Student: What is the target, and how does the starting design sit on it?

The target is 7,8-dihydroneopterin aldolase from Bacteroidota: MLTVHLEDLVFHAHHGVYSGESAVGNSFQVSLSVSYDEENIKLNDLQNVINYEELYNIVKKRMAIPMPLLEEVAESIIRKIRHEYAKIKKVSITILKLNAPIEGIHGKVGITLTKKFD

The starting binder is a nanobody, numbered sequentially along its chain: QVQLQESGGGLVQPGGSLRLSCIASGRTDGIFIGGWFRQVPGKERTFVSGILLYAPIRYYVNSVKGRFTISRDRAKNTVYLQMNSLKPEDTAVYYCAAFVPVTDQTYWGQGTQVTVSS

In silico complex, binder last:
Amino acid sequence: MLTVHLEDLVFHAHHGVYSGESAVGNSFQVSLSVSYDEENIKLNDLQNVINYEELYNIVKKRMAIPMPLLEEVAESIIRKIRHEYAKIKKVSITILKLNAPIEGIHGKVGITLTKKFD
Amino acid sequence: QVQLQESGGGLVQPGGSLRLSCIASGRTDGIFIGGWFRQVPGKERTFVSGILLYAPIRYYVNSVKGRFTISRDRAKNTVYLQMNSLKPEDTAVYYCAAFVPVTDQTYWGQGTQVTVSS
């Protein structure tokens, strides 16, 4: 099983349920991993099996669509990736809000959604 | 045209760590993909990890996922493999590889021995 990682992508987006938060926007850090079965992996085939530019564009486009819950954004991204790549066995996405507007919190706050497919 | 030199191998106890380095020299401007393979005597060389040099995309086989981290320093023409939580089954000769898409050529280093035993 081979896993492709896109790590620590940063986007400015307008997700959230609070009108002030969604209007101003926030910075989000997205990490994506996609796993599939592959044998006899060759270096020259890595970028041709799953198009990393398509993966990045899926994330970028979905992050640009405001949604009240990060789980909805994550589900939307996973569904699109599965639609585009039927051979995928597992997708995991982590979306973290940077500098969460919660007094006393100095870390990243967000979700991880993982889906496995037969 | 492209020469690769590995370093950082050695003997380590189970659970230990090693960091492999691969320095590229010669006509390095065409290298788009760097990677690591490993070989146990009597078996074929197998893929371990890969990285795109111009995108934040990394690849891992499942057996090393979460334990190994591939990274790059483009200014130094160097690719690294941080190997943590080493197991006896990680014992092998580790080879650096570089792929140049324009010429469809894969270049190989000479290999560095990694031995994990008590």
């Amino acid at each position: 099983m081979l896993t492709v990682h896109l790590e620590d992508l940063v986007f400015h987006a307008h997700h959230g349920v609070y009108s002030g938060e969604s209007a101003v926007g926030n910075s989000f850090q997205v990490s994506l991993s996609v796993s599939y079965d592959e044998e006899n992996i060759k270096l020259n085939d890595l970028q041709n099996v799953i198009n990393y530019e398509e993966l990045y564009n899926i994330v970028k486009k979905r992050m640009a669509i405001p949604m009240p819950l990060l789980e909805e954004v994550a589900e939307s991204i996973i569904r699109k990736i599965r639609h585009e790549y039927a051979k995928i066995k597992k997708v995991s996405i982590t979306i973290l809000k940077l500098n969460a507007p919660i007094e006393g919190i100095h870390g990243k706050v967000g979700i991880t959604l993982t889906k496995k497919f037969d | 045209q492209v020469q690769l030199q590995e370093s950082g191998g050695g003997l380590v106890q189970p659970g230990g760590s090693l960091r492999l380095s691969c320095i590229a020299s010669g006509r390095t401007d065409g290298i788009f993909i760097g990677g690591w393979f490993r070989q146990v005597p009597g078996k074929e060389r197998t893929f371990v990890s890969g990285i795109l040099l111009y995108a934040p995309i990394r690849y891992y086989v499942n057996s090393v996922k979460g334990r190994f981290t591939i990274s790059r320093d483009r200014a130094k023409n160097t690719v690294y493999l941080q190997m943590n939580s080493l197991k006896p089954e990680d014992t092998a000769v580790y080879y650096c590889a570089a792929f140049v898409p324009v010429t469809d050529q894969t270049y190989w280093g000479q290999g560095t021995q990694v031995t994990v035993s008590s």

Tutor: All structures and effects here are computed, and none has been confirmed by experiment. The binder's R58, Y60 and N62 form backbone hydrogen bonds with the target's H5, T3 and M1, along its first strand. Binder CDR2 also reaches the target's helical Y52, while CDR1, CDR3 and framework residues F37 and F47 gather around target L43 and L46. This design is our first reference, the best so far against which a variant is compared.

Student: What happens with L52M and A97G? The binder's L52, in CDR2, rests on target Y52, and A97, in CDR3, grazes target L43.

Tutor: The variant comes out far behind in the prediction, with no reliable placement on the target. Flexible methionine may fit the tyrosine poorly, or glycine may loosen the base of CDR3.

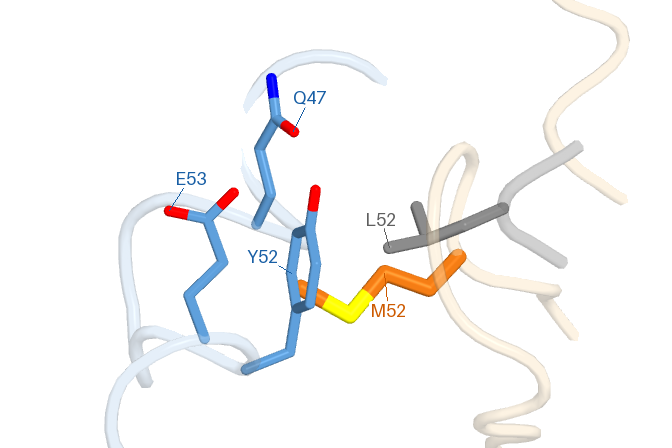
L52M laid onto the reference pose near Q47, Y52 and E53, with the old side chain gray, the new one orange and target residues blue. Dashes in these pictures mark polar contacts in a single prediction; the discussion ignores those that don't recur across predictions.

Student: Next come I57V and A97M. Binder I57, in CDR2, lies against target L6 and Y52, while A97 skims L43.

Tutor: Predicted binding is greatly reduced, and the pose is uncertain. Methionine could crowd the space near target L43, though the pair doesn't isolate that.

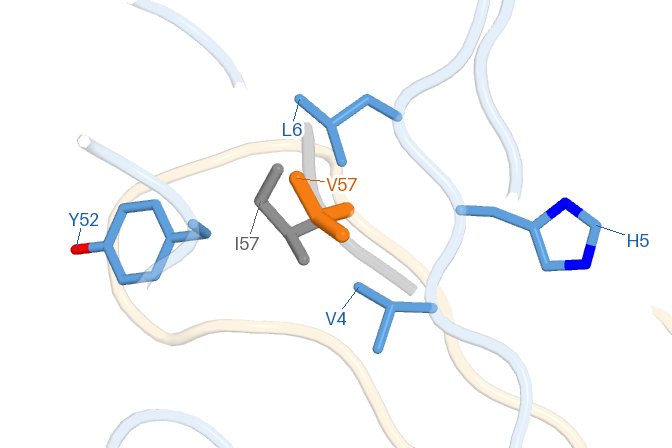
I57V overlaid on the reference pose beside target V4, H5, L6 and Y52.

Student: And G50E with F99W? Binder G50 just brushes target L46, and F99, in CDR3, leans on L43 and N44.

Tutor: This is expected to be a much weaker binder, without a dependable pose. Glutamate may bring bulk and charge into a greasy spot where glycine leaves room.

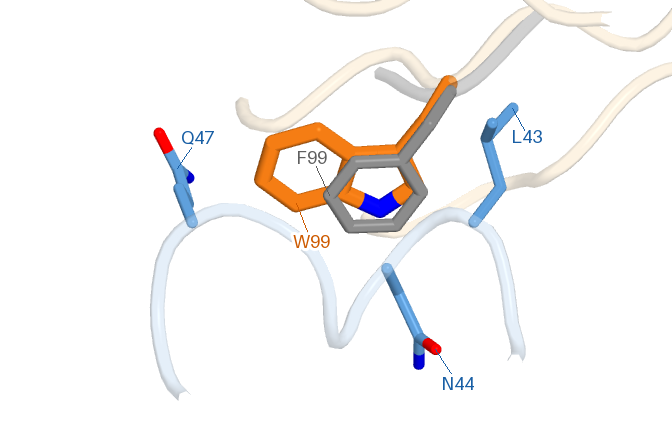
F99W overlaid on the reference pose near target L43, N44 and Q47.

Student: What about G34Q and R58S? Binder G34, in CDR1, grazes target L43. R58 has its backbone bond to H5 and a salt bridge to E7.

Tutor: The pair is predicted to be strongly deleterious, leaving the complex unresolved. Serine cannot form that salt bridge, and glutamine may be too large for its site.

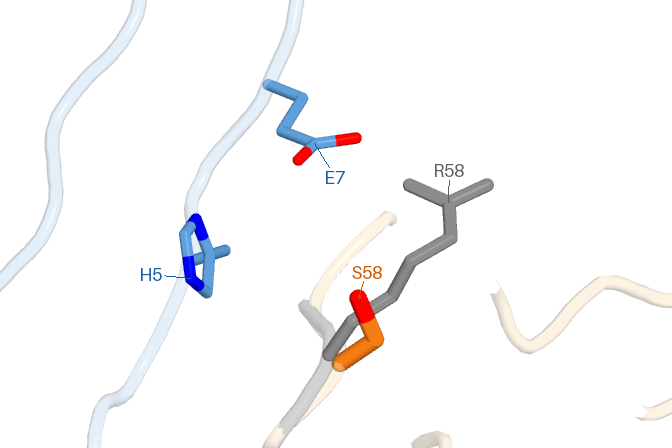
R58S overlaid on the reference pose beside target H5 and E7.

Student: L52R with R58T changes the binder's contact with target Y52 and its link to H5 and E7. How does it fare?

Tutor: It comes out behind in the prediction, and its placement is unreliable. The new arginine probably doesn't replace the old one, which sits where it can meet target E7.

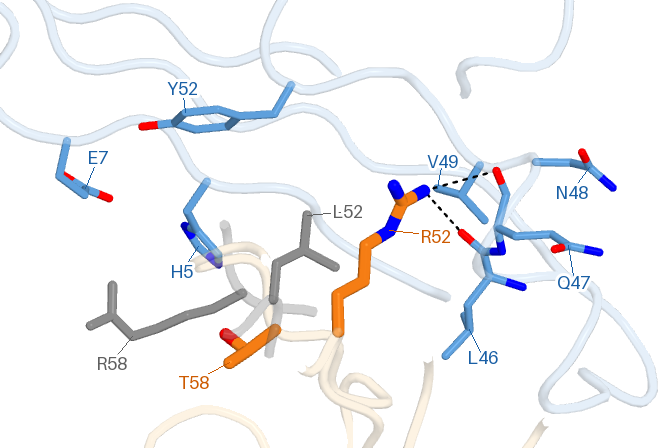
L52R and R58T with target residues including H5, E7 and Y52.

Student: Now I33V and A97G. Binder I33, in CDR1, touches target L43 and Q47, and A97 borders L43.

Tutor: They are expected to reduce affinity sharply, and no convincing pose emerges. Each removes a carbon near target L43, perhaps thinning the hydrophobic cover there.

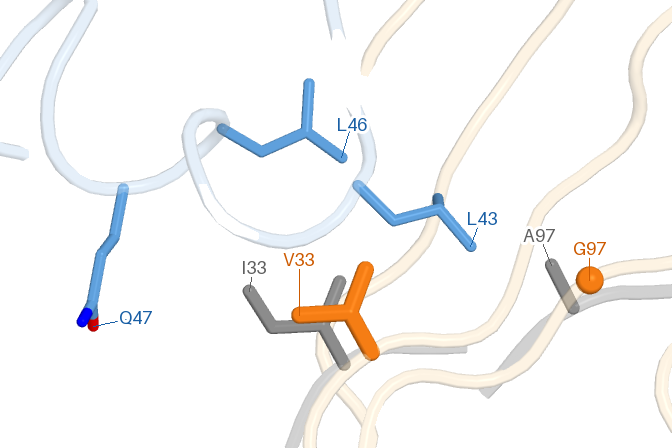
I33V and A97G near target L43, L46 and Q47.

Student: Suppose A97G comes with D104W? These CDR3 residues lightly touch target L43 and N44, respectively.

Tutor: Predicted binding is much reduced, with the docking in doubt. Tryptophan may be too bulky beside target N44, but every variant carrying A97G fares badly, so either could be responsible.

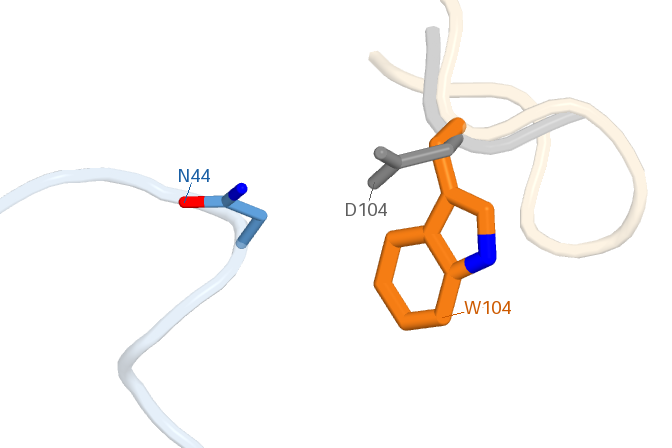
D104W overlaid on the reference pose next to target N44.

Student: How about L52V and P101K? Binder L52 meets target Y52, while P101, in CDR3, has no lasting contact.

Tutor: The variant falls far behind in the prediction and has no settled pose. The contacts don't show which mutation matters, or why.

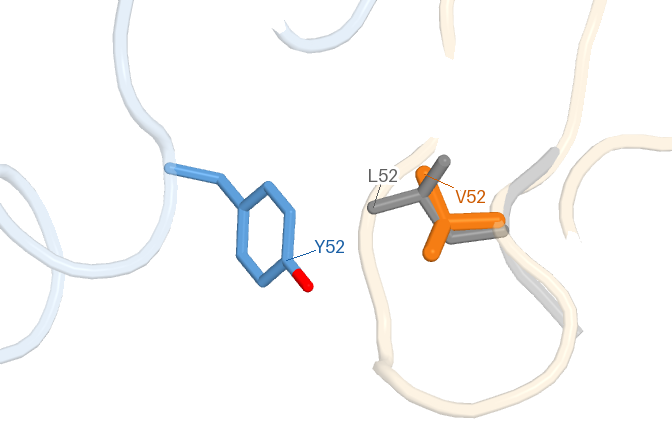
L52V overlaid on the reference pose beside target Y52.

Student: Then Y59M and T106L. Binder Y59, in CDR2, nestles among target L2, V4 and L46, and T106, in CDR3, skims L43.

Tutor: A much weaker binder is expected, with no trustworthy arrangement. Methionine is hydrophobic, but may not fill that hollow as a flat ring does.

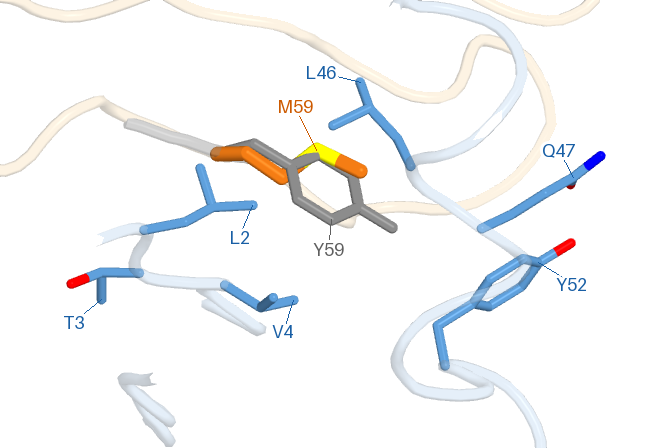
Y59M overlaid on the reference pose among target L2, V4 and L46.

Student: What of R58K and Y59S, at the binder's salt bridge to target E7 and its ring against L2, V4 and L46?

Tutor: Together they are predicted to be highly deleterious, and the pose is unclear. Lysine keeps the charge, so I suspect the missing ring, although lysine may also be an imperfect substitute.

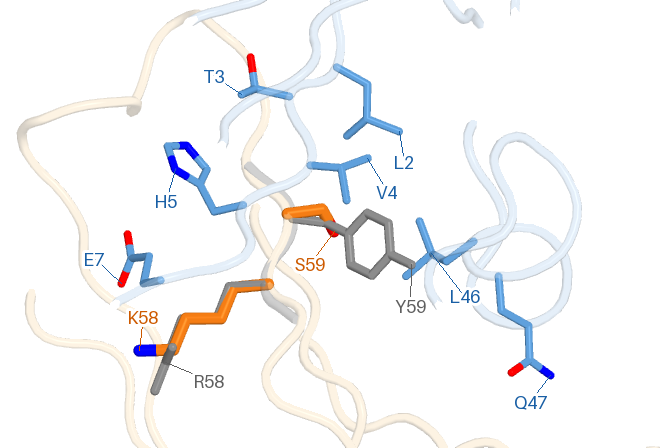
Y59S and R58K overlaid on the reference pose near target L2, V4, H5, E7 and L46.

Student: And I33V with Y59H? Binder I33 contacts target L43 and Q47, and Y59 contacts L2, V4 and L46.

Tutor: Predicted binding is heavily reduced, again without a firm placement. Histidine is a smaller, more polar ring that may suit these greasy neighbors poorly, and valine could add to the loss.

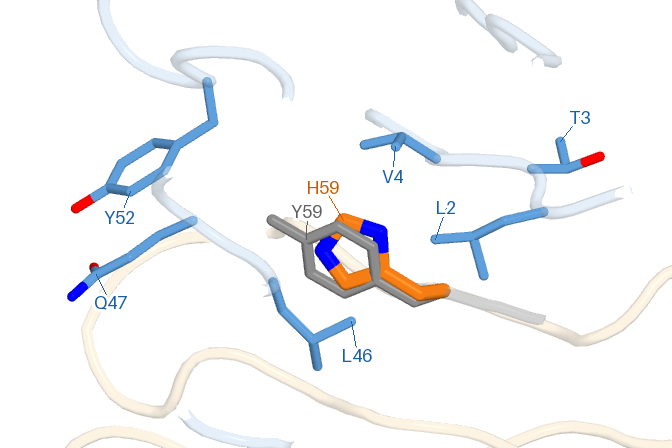
Y59H overlaid on the reference pose among target L2, V4 and L46.

Student: What if L52V and I57V are combined? Both binder residues touch target Y52, and I57 also touches L6.

Tutor: This variant comes out far ahead in the prediction and becomes the reference. The valines keep those contacts. Binder F32 now reaches target Y52, I33 reaches L46, and P56 gains a backbone hydrogen bond to E7. Two shorter side chains may let CDR2 settle closer and extend the strand pairing. Each appeared earlier in a losing pair, so the benefit may require both, or their earlier partners may have masked it.

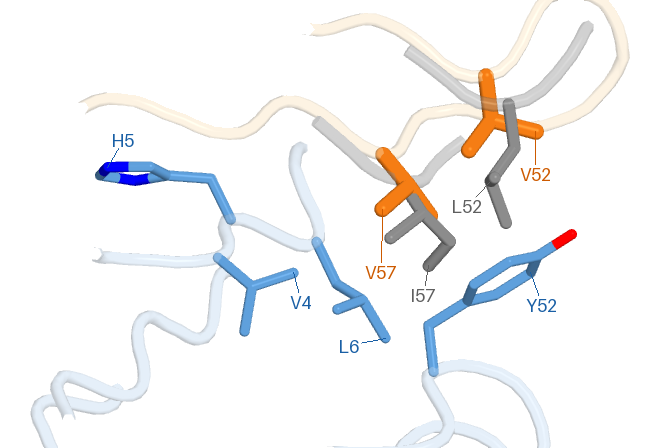
I57V and L52V beside target V4, H5, L6 and Y52.

Student: From that reference, what do V52T and T106V do? Binder V52 sits against target Y52, and T106 grazes L43.

Tutor: They are expected to reduce affinity greatly, and the pose becomes uncertain. Threonine has valine's shape but swaps a methyl for a hydroxyl, which may disfavor contact with the ring. T106V could also contribute.

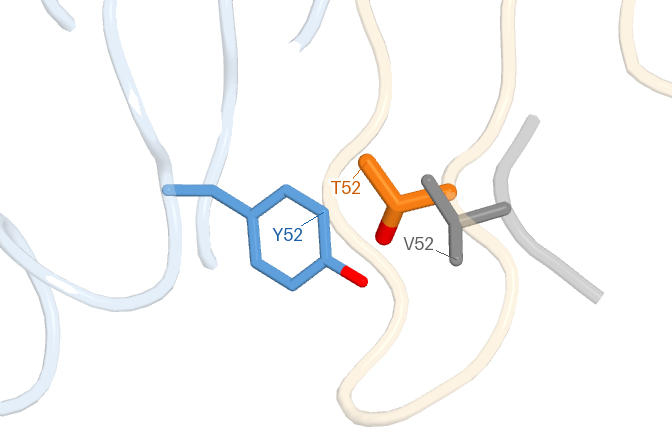
V52T overlaid on the reference pose beside target Y52.

Student: Next are P56S and V57W. Binder P56 bonds through its backbone to target E7, and V57 touches L6 and Y52.

Tutor: Expect a far weaker binder, with no dependable fit. Tryptophan probably overfills a space that suits valine, while losing proline may relax the loop.

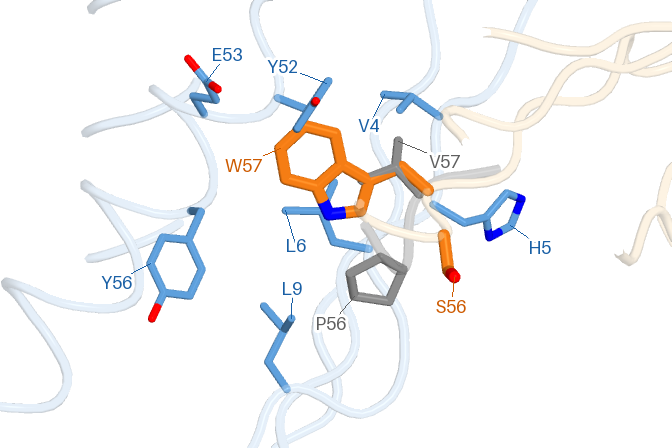
V57W and P56S overlaid on the reference pose near target L6, L9, Y52 and Y56.

Student: And Y59R with F99K? Binder Y59 lies on target L2, V4 and L46, and F99 on L43 and N44.

Tutor: The combination is predicted to be severely deleterious, with no clear binding mode. Both mutations put charge against largely hydrophobic surfaces, which is likely costly.

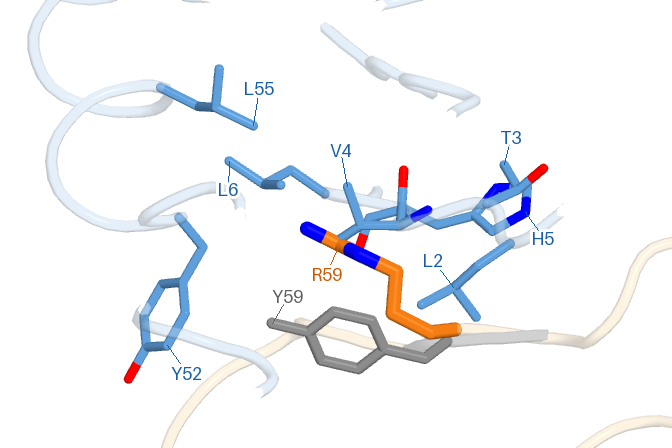
Y59R overlaid on the reference pose near target L2, V4, L6 and Y52.

Student: What about Y59G and D104G? Binder Y59 fills that same hollow, and D104 brushes target N44.

Tutor: Predicted binding is greatly reduced. G59 only skims target L2, T3, V4 and L46, G104 has no persistent contact, and binder F47 loses its contact with L46. This suggests the tyrosine helps hold a larger hydrophobic cluster together.

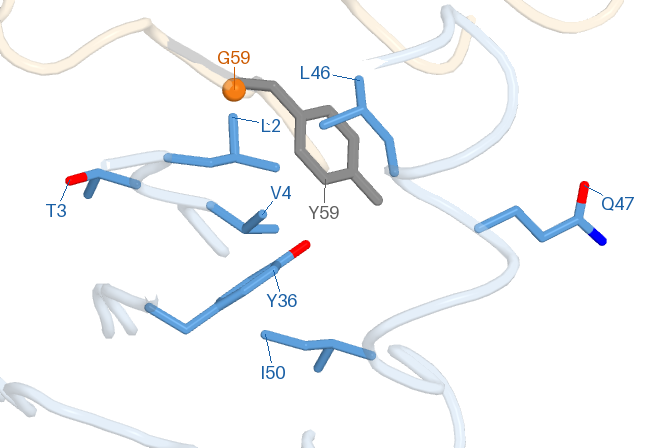
Y59G with target residues including L2, T3, V4 and L46.

Student: Now I33V and G35V, both in CDR1. Binder I33 touches target L43 and L46, and G35 just reaches L43.

Tutor: The variant lands far behind in the prediction, and its position is unresolved. Valine may crowd the space that glycine leaves, though I33V also recurs only in losing variants.

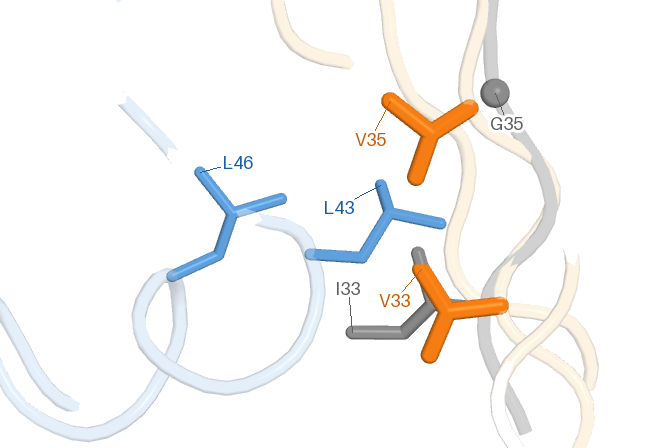
I33V and G35V overlaid on the reference pose near target L43 and L46.

Student: How do F99W and D104N fare? Binder F99 rests on target L43 and N44, and D104 is at the edge of N44.

Tutor: They are expected to enhance affinity, making this the new reference. W99 keeps both contacts, and N104 hydrogen-bonds to target N44. Binder R58 now also lies against E7, while F32 and A55 lose contact with Y52. The larger ring and the neutral amide may both help, and their shares can't be separated. This also points to G50E as the likelier problem in the earlier F99W pair.

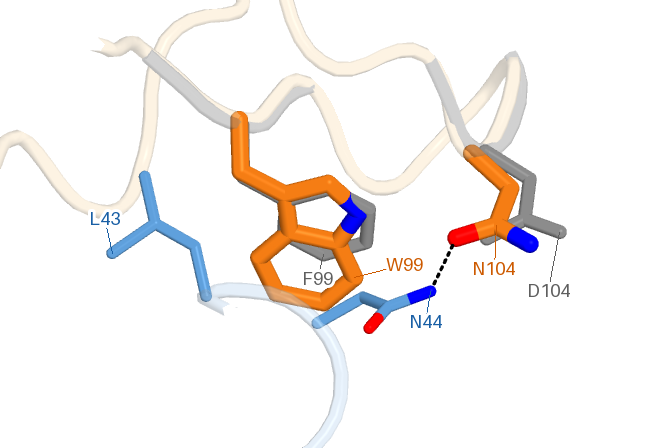
F99W and D104N beside target L43 and N44.

Student: And L53I with P101K? Neither binder residue touches the target consistently.

Tutor: Predicted binding is essentially unchanged, so the reference stays. I53 remains out of contact and K101 merely grazes target Q47, so both probably lie too far out to matter much here.

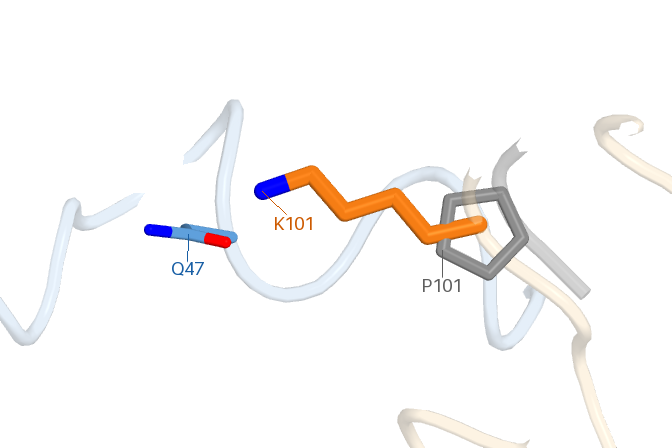
P101K near target Q47.

Student: Which design is best overall?

Tutor: The one carrying L52V, I57V, F99W and D104N. It has a confidently modelled interface and comes out far ahead of the start in the prediction.

Its sequence is: QVQLQESGGGLVQPGGSLRLSCIASGRTDGIFIGGWFRQVPGKERTFVSGIVLYAPVRYYVNSVKGRFTISRDRAKNTVYLQMNSLKPEDTAVYYCAAWVPVTNQTYWGQGTQVTVSS

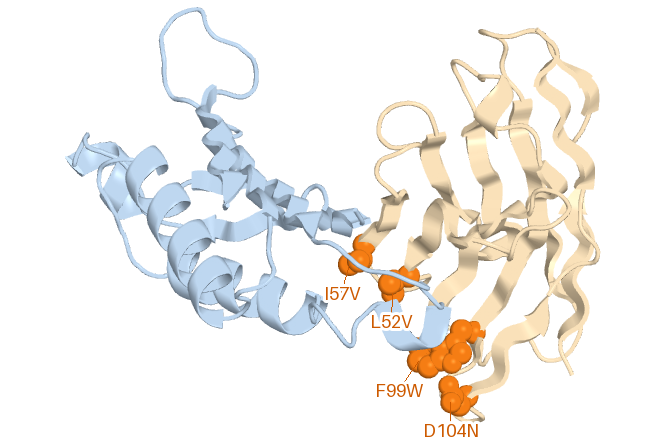
The final complex, with the target pale blue, the binder pale orange and the side chains that differ from the start as orange spheres.

Student: So what does this target want from a binder?

Tutor: The predictions favor backbone pairing along target M1 to E7, through binder P56, R58, Y60 and N62, with arginine at 58 meeting E7. They favor small, branched hydrophobic side chains at binder 52 and 57 against target Y52, and tyrosine at 59 among L2, V4 and L46. Binder I33, F37, F47 and W99 cover the patch around target L43 and L46, and an amide at 104 suits N44.

They argue against replacing binder Y59 or R58, putting charge on the hydrophobic patches, enlarging the glycines at 34, 35 and 50, shortening I33, or changing A97. Because every mutation comes in a pair, these warnings are inferences about individual positions.